Designing a minibinder against YcgJ

A histidine sits on a helix of YcgJ, a putative bacterial methyltransferase, offering a ring for packing and nitrogens for hydrogen bonding. It belongs to a largely helical site that mixes greasy side chains with positive charges.

Target sequence: MFVKYVRERTDLFDGRPKRLLHVAPESHIAAILKGVPNIDYLSADLDSPHAMVKMDITQIEFPDNSFDIIYCSHVLEHVTEDRQAMREFRRVLKSDGWAILQVPITADITDEDPSVTDPDERLKRFGQHDHVRRYGPDYADRLAESGFDVTVDDWGSQLSPATVKKYGIAPEELIYFCRKG

Starting 64-residue binder: MTQAEKRELYEALFFKLAPLLIAQGDDELLFEAFGNYPDYEYDPEIPIPDEDLAKAIAVDRKMQ

Predicted starting complex, target first:
Amino acid sequence: MFVKYVRERTDLFDGRPKRLLHVAPESHIAAILKGVPNIDYLSADLDSPHAMVKMDITQIEFPDNSFDIIYCSHVLEHVTEDRQAMREFRRVLKSDGWAILQVPITADITDEDPSVTDPDERLKRFGQHDHVRRYGPDYADRLAESGFDVTVDDWGSQLSPATVKKYGIAPEELIYFCRKG
Amino acid sequence: MTQAEKRELYEALFFKLAPLLIAQGDDELLFEAFGNYPDYEYDPEIPIPDEDLAKAIAVDRKMQ
């Protein structure tokens, strides 16, 4: 899904130099991104020794307008101050840059409660022992309220069943394409 | 070959070849041999099919 989307709908492969921030890097995405021509690839994580830098996304230690591209998937549902992280992503994104900020959408409206800290209670309520919320479709509104211009792209749902099967795409997954508003 | 050995080889081939295939614009070969790799990375209990490993080896030989 990721490679096909970014080739078809973004400027990632246009050959121009780009600085990319990859948060909590999935190893398979990192391998793909390192093959992109003229990419200055930076991976970041709060705790992983495999990331290039240690980073708290609620307080990113880079100047304004540092990155052309930000990719962050399955992170914000673990972050109590998700809106602060969104503001920081927007701050460090260049004015003509873009971000893909993915979370699982598993509720009708976002369900969060900072007082729930017990892992077993989190598993019951949020679906994972280390999740602090379940996002609903109002996730796009949270991104917009933090200053992003958000396109909710149903790209996967427009693909033929043969293409979906061939590339292992989750056709119901929406892409949250963000520009610095 | 044990599943542990298959997984080690398949992962090594993926990390070797994916950036090269991306740089060459050979997305079709990437998906043919490694399209299921994210599932195997996410769930270590899923066995690596012999067919997937054979495709990865074939791509590696082609790029030699």

The starting binder laid its first helix over the target's Ala31 and Ile32, while its second reached the target's Arg7, Lys166 and that histidine, His28. Every structure and binding outcome here was computed, and nothing was measured. Each trial mutated the running best and was compared with it.

1. With p.Phe15Glu and p.Lys16Arg in the first helix, the design was expected to be a far weaker binder. Binder Phe15 had rested on target Ser27 and Ala31, while Lys16 had no consistent partner. The variant had no reliable placement on the target, perhaps because a charged glutamate suited the small, nonpolar Ala31 poorly.

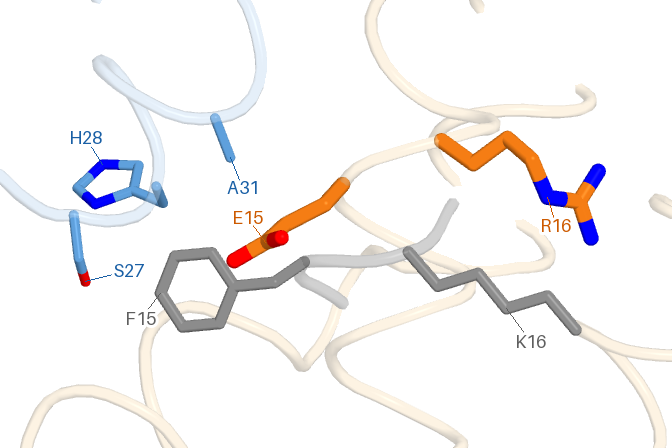
Mutations p.Phe15Glu and p.Lys16Arg by target Ser27, His28 and Ala31, with old side chains gray, new ones orange and target residues blue. Throughout, dashed lines are the polar contacts of just the one model drawn; the text follows the consensus of the predictions, so the two can differ.

2. Combining p.Phe14Leu, p.Ala18Leu and p.Leu30Phe gave what was expected to be a much weaker binder. In the first helix, Phe14 had covered target His28 and Ala31, and Ala18 had grazed Ala31; in the second, Leu30 had brushed target Ile32. No dependable complex emerged. Enlarging the two lightly touching residues may have crowded the interface.

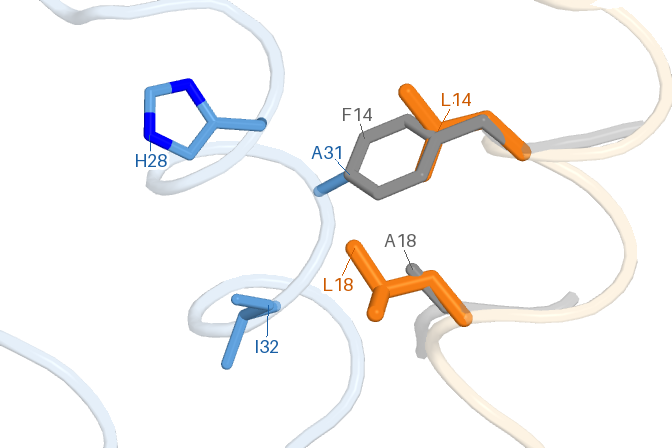
Mutations p.Ala18Leu and p.Phe14Leu near target His28, Ala31 and Ile32.

3. After p.Pro19Leu and p.Glu28Asp, a far weaker binder was expected. The first helix's Pro19 had sat against target Ala31, and the second helix's Glu28 had formed a salt bridge with target Lys166 and a hydrogen bond with Tyr167. The new binding position was uncertain. Aspartate's shorter reach or leucine's bulk could have been responsible.

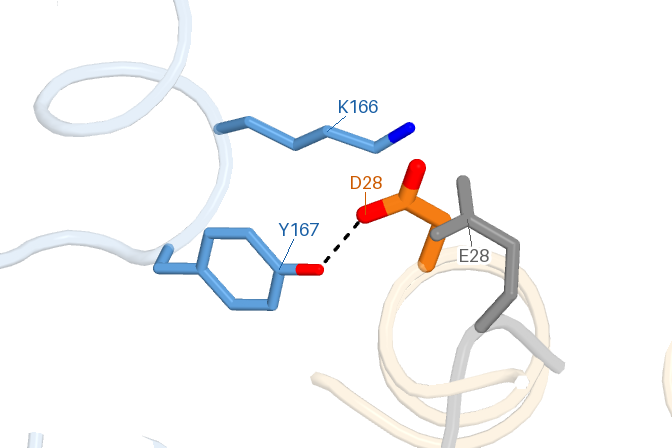
Mutation p.Glu28Asp beside target Lys166 and Tyr167.

4. The variant carrying p.Ile22Tyr, p.Asp27Glu and p.Glu41Asn was expected to be a much weaker binder. Ile22, in the first helix, had nestled among target Val3, Phe13, Ile32, Gly35 and Val36, a space that tyrosine may have overfilled. In the second helix, Asp27 had paired with target Arg7, and Glu41 had hydrogen-bonded to target Ser27 and His28. With all three disturbed, no convincing arrangement remained.

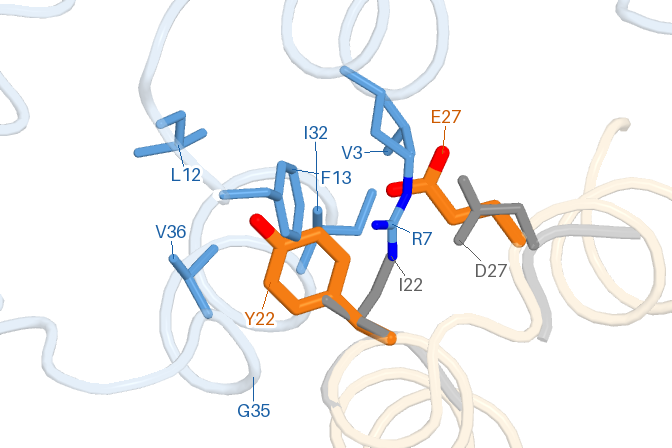
Mutations p.Ile22Tyr and p.Asp27Glu near target Arg7, Phe13 and Ile32.

5. Two first-helix mutations, p.Phe15Leu and p.Ile22Val, produced a design expected to be a stronger binder, and it became the running best. Leu15 only skimmed target Ser27 and Ala31. Val22 let go of target Val3 and Val36 but kept Phe13, Ile32, Gly35 and a backbone hydrogen bond to Arg7. Binder Asp27 now touched target Val3, and Tyr37 hydrogen-bonded to target Ser27; binder Glu28 settled against target Lys166 but lost its bond to Tyr167. Smaller hydrophobic side chains may have let the helices seat better, though neither mutation was tried alone.

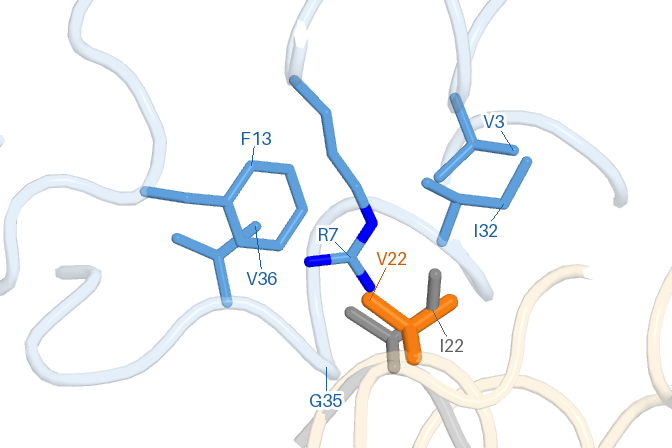
Mutation p.Ile22Val among target Arg7, Phe13, Ile32 and Gly35.

6. Next came p.Ala18Val and p.Pro19Gly, and the result was expected to be a far weaker binder. These first-helix neighbors had lain by target Ala31, the alanine barely reaching it. The variant could not be placed with confidence. Valine adds branching, while glycine gives up proline's packing surface and rigidity, so either may have unsettled this stretch.

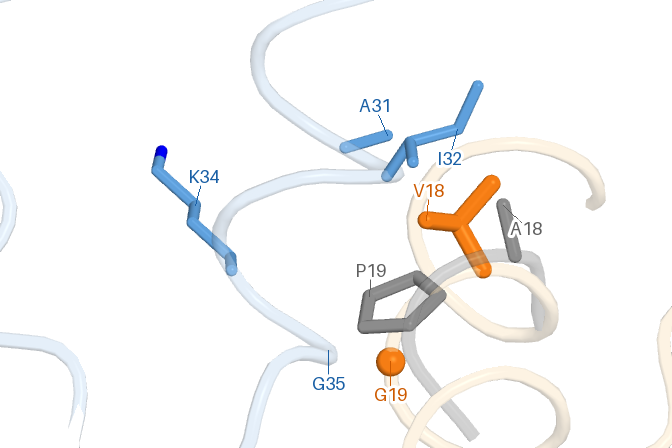
Mutations p.Ala18Val and p.Pro19Gly facing target Ala31, Lys34 and Gly35.

7. Pairing p.Phe14Leu with p.Glu28Leu led to a design expected to be a much weaker binder. Binder Phe14 had lain on target His28 and Ala31, and binder Glu28 had held target Lys166. No trustworthy complex formed in the model. Leucine cannot make a salt bridge, which made position 28 a plausible cause.

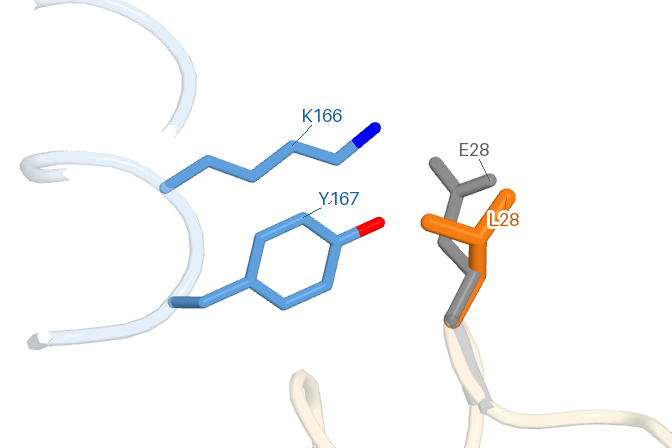
Mutation p.Glu28Leu beside target Lys166 and Tyr167.

8. In the second helix, p.Asp27His and p.Tyr42Ile yielded what was expected to be a far weaker binder. Asp27 had touched target Val3 and neutralized Arg7, while Tyr42 had leaned on target His28. The variant's position was unresolved, possibly because it lacked both the negative charge and the broad tyrosine ring.

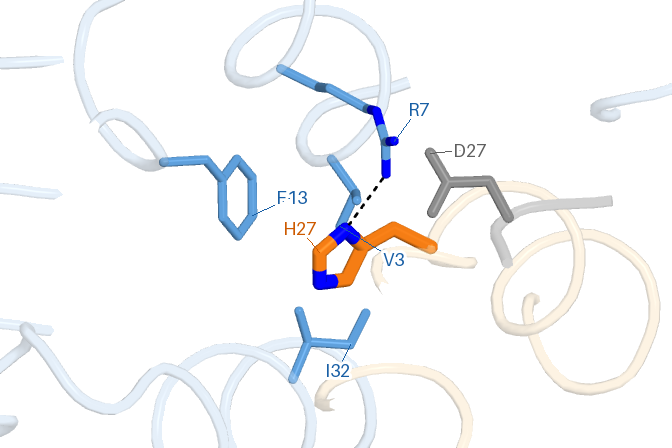
Mutation p.Asp27His near target Val3 and Arg7.

9. A much weaker binder was expected from p.Asp27Arg with p.Phe31Tyr, both in the second helix. Phe31 had packed against target Tyr167, and tyrosine retained an aromatic ring. Arginine, however, put a positive charge where Asp27 had paired with target Arg7. Repulsion could explain why no reliable complex appeared.

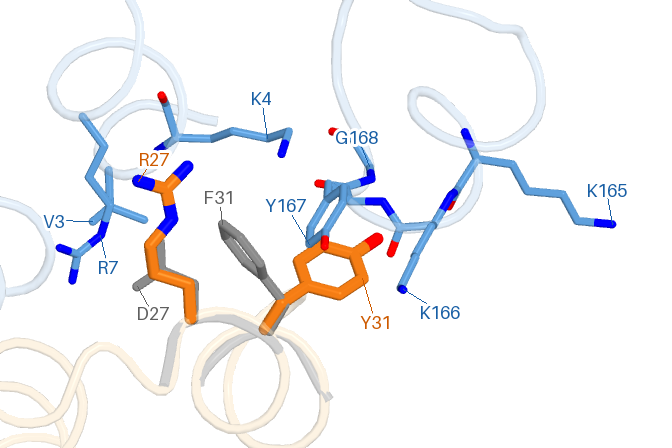
Mutations p.Phe31Tyr and p.Asp27Arg near target Arg7, Lys166 and Tyr167.

10. With p.Val22Ile and p.Tyr42Ser, the design was expected to be a far weaker binder. Val22 had sat against target Phe13, Ile32 and Gly35, and Tyr42 against target His28; afterward, neither could be placed securely. Isoleucine had fitted position 22 in the starting design, so suspicion fell more on losing the tyrosine ring.

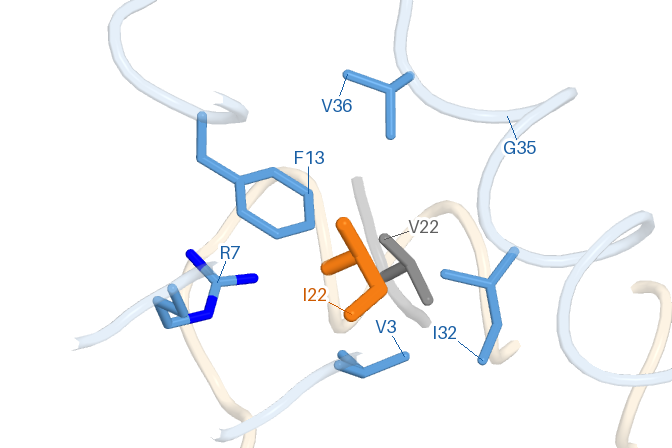
Mutation p.Val22Ile among target Phe13, Ile32 and Gly35.

11. Together, p.Phe14Leu, p.Phe31Tyr and p.Phe34Leu made a design expected to be a much stronger binder, and all were carried forward. Leu14 kept target His28 and Ala31 and added Ser27. In the second helix, Tyr31 stayed on target Tyr167, and Leu34, like its predecessor, had no lasting target contact. Binder Ala18, Pro19 and Leu30 gained packing against target Ala31, Lys34 and Val3, respectively, although Tyr37 lost its hydrogen bond to target Ser27. The binder may have settled more snugly, but no single mutation could be credited. Leu14 and Tyr31 had also appeared in trials 2, 7 and 9, suggesting that their companions caused those setbacks.

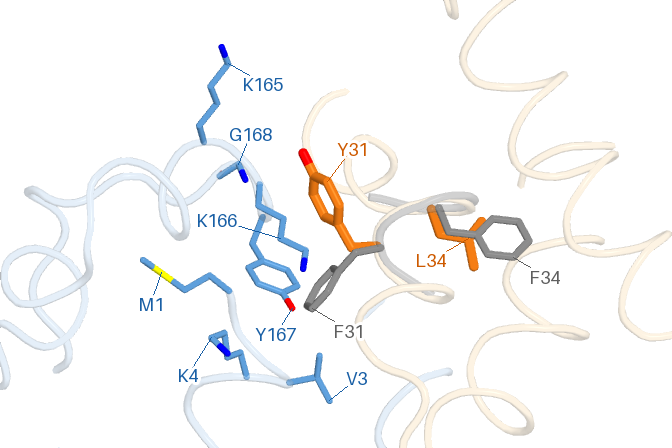
Mutations p.Phe31Tyr and p.Phe34Leu near target Val3, Lys166 and Tyr167.

12. Introducing p.Leu14Asn and p.Glu28Arg gave a variant expected to be a far weaker binder. Leu14 had spanned target Ser27, His28 and Ala31, and binder Glu28 had bridged to target Lys166. No credible arrangement replaced these contacts. Asparagine offered less greasy surface, and arginine probably repelled the lysine.

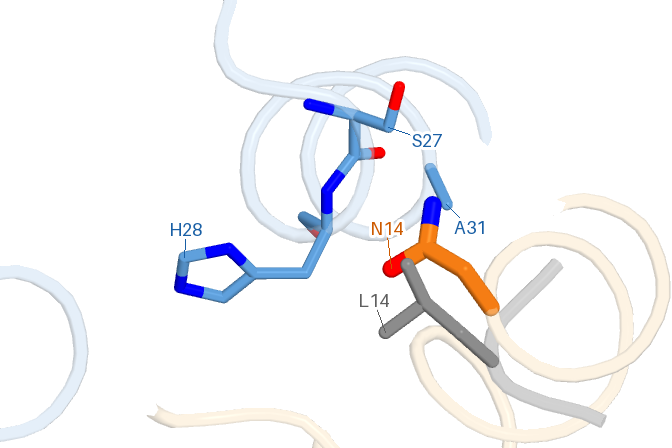
Mutation p.Leu14Asn by target Ser27, His28 and Ala31.

13. The pair p.Leu14Tyr and p.Glu41Tyr was expected to make a much weaker binder, and its placement was uncertain. Glu41 had touched target Glu26 and hydrogen-bonded to both the backbone and side chains of target Ser27 and His28, a network tyrosine could hardly reproduce. Position 14, on the same patch, had accepted phenylalanine earlier, so a ring there seemed the less likely problem.

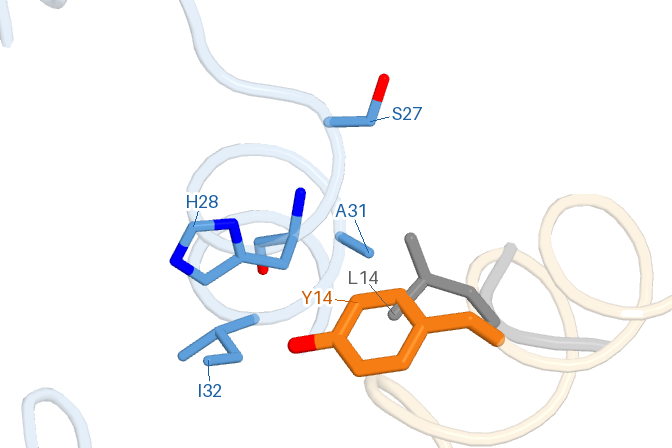
Mutation p.Leu14Tyr near target Ser27, His28 and Ala31.

14. After p.Leu14Ser, p.Glu28Val and p.Tyr37Gln, the design was expected to be a far weaker binder. Leu14 and the second helix's Tyr37 had both pressed on target His28, while binder Glu28 had paired with target Lys166. Removing hydrophobic cover and a salt bridge together may explain why the model found no secure fit.

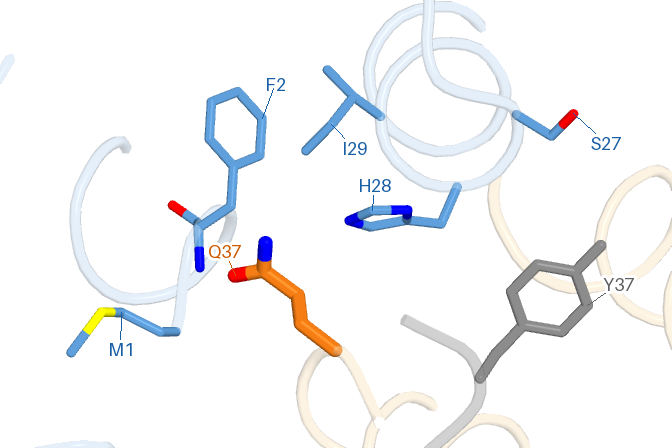
Mutation p.Tyr37Gln beside target Ser27 and His28.

15. From p.Glu28Ala and p.Glu41Lys, a much weaker binder was expected. These second-helix glutamates had engaged target Lys166 and the target's Ser27 and His28, respectively. The variant had no well-defined binding position, plausibly because alanine carries no charge and lysine cannot accept hydrogen bonds as a carboxylate does.

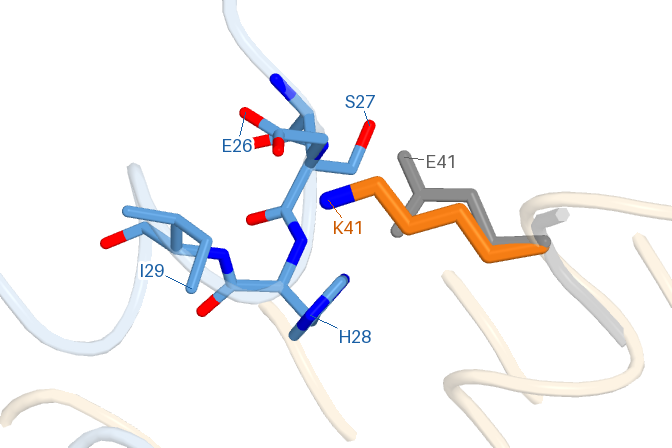
Mutation p.Glu41Lys near target Glu26, Ser27 and His28.

The overall best came from trial 11 and was expected to be a far stronger binder than the start, with a confidently predicted interface. It carried p.Phe14Leu, p.Phe15Leu, p.Ile22Val, p.Phe31Tyr and p.Phe34Leu.

Final sequence: MTQAEKRELYEALLLKLAPLLVAQGDDELLYEALGNYPDYEYDPEIPIPDEDLAKAIAVDRKMQ

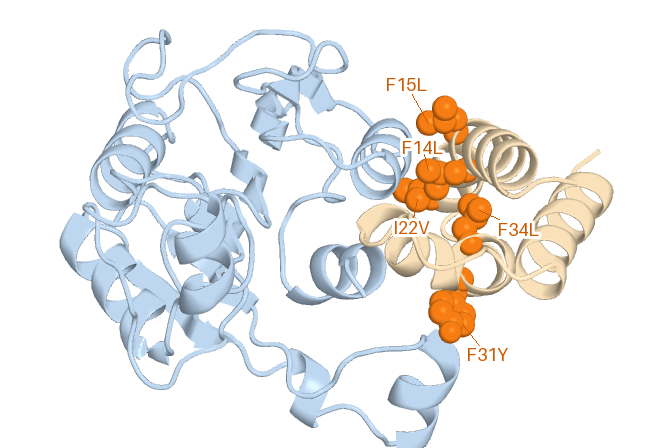
The final complex, with the target pale blue, the binder pale orange and side chains that differ from the start as orange spheres.

For this target, the predictions favored compact hydrophobic side chains on the binder's first helix: Leu14, Ala18 and Pro19 around target Ala31, and Val22 against target Phe13, Ile32 and Gly35. They favored acids on the second helix: Asp27 for target Arg7, Glu28 for target Lys166, and Glu41 for hydrogen bonds to target Ser27 and His28. The favored design also surrounded target His28 with the rings of Tyr37, Pro38 and Tyr42, and set Leu30 on target Val3 and Tyr31 on target Tyr167.

The predictions disfavored replacing any of those acids, even with another acid, as well as enlarging Ala18, replacing Pro19, putting a small polar residue at 14, a charge at 15 or a large ring at 22, and removing the tyrosines beside target His28. Because mutations always came in groups, each of these preferences remained an inference.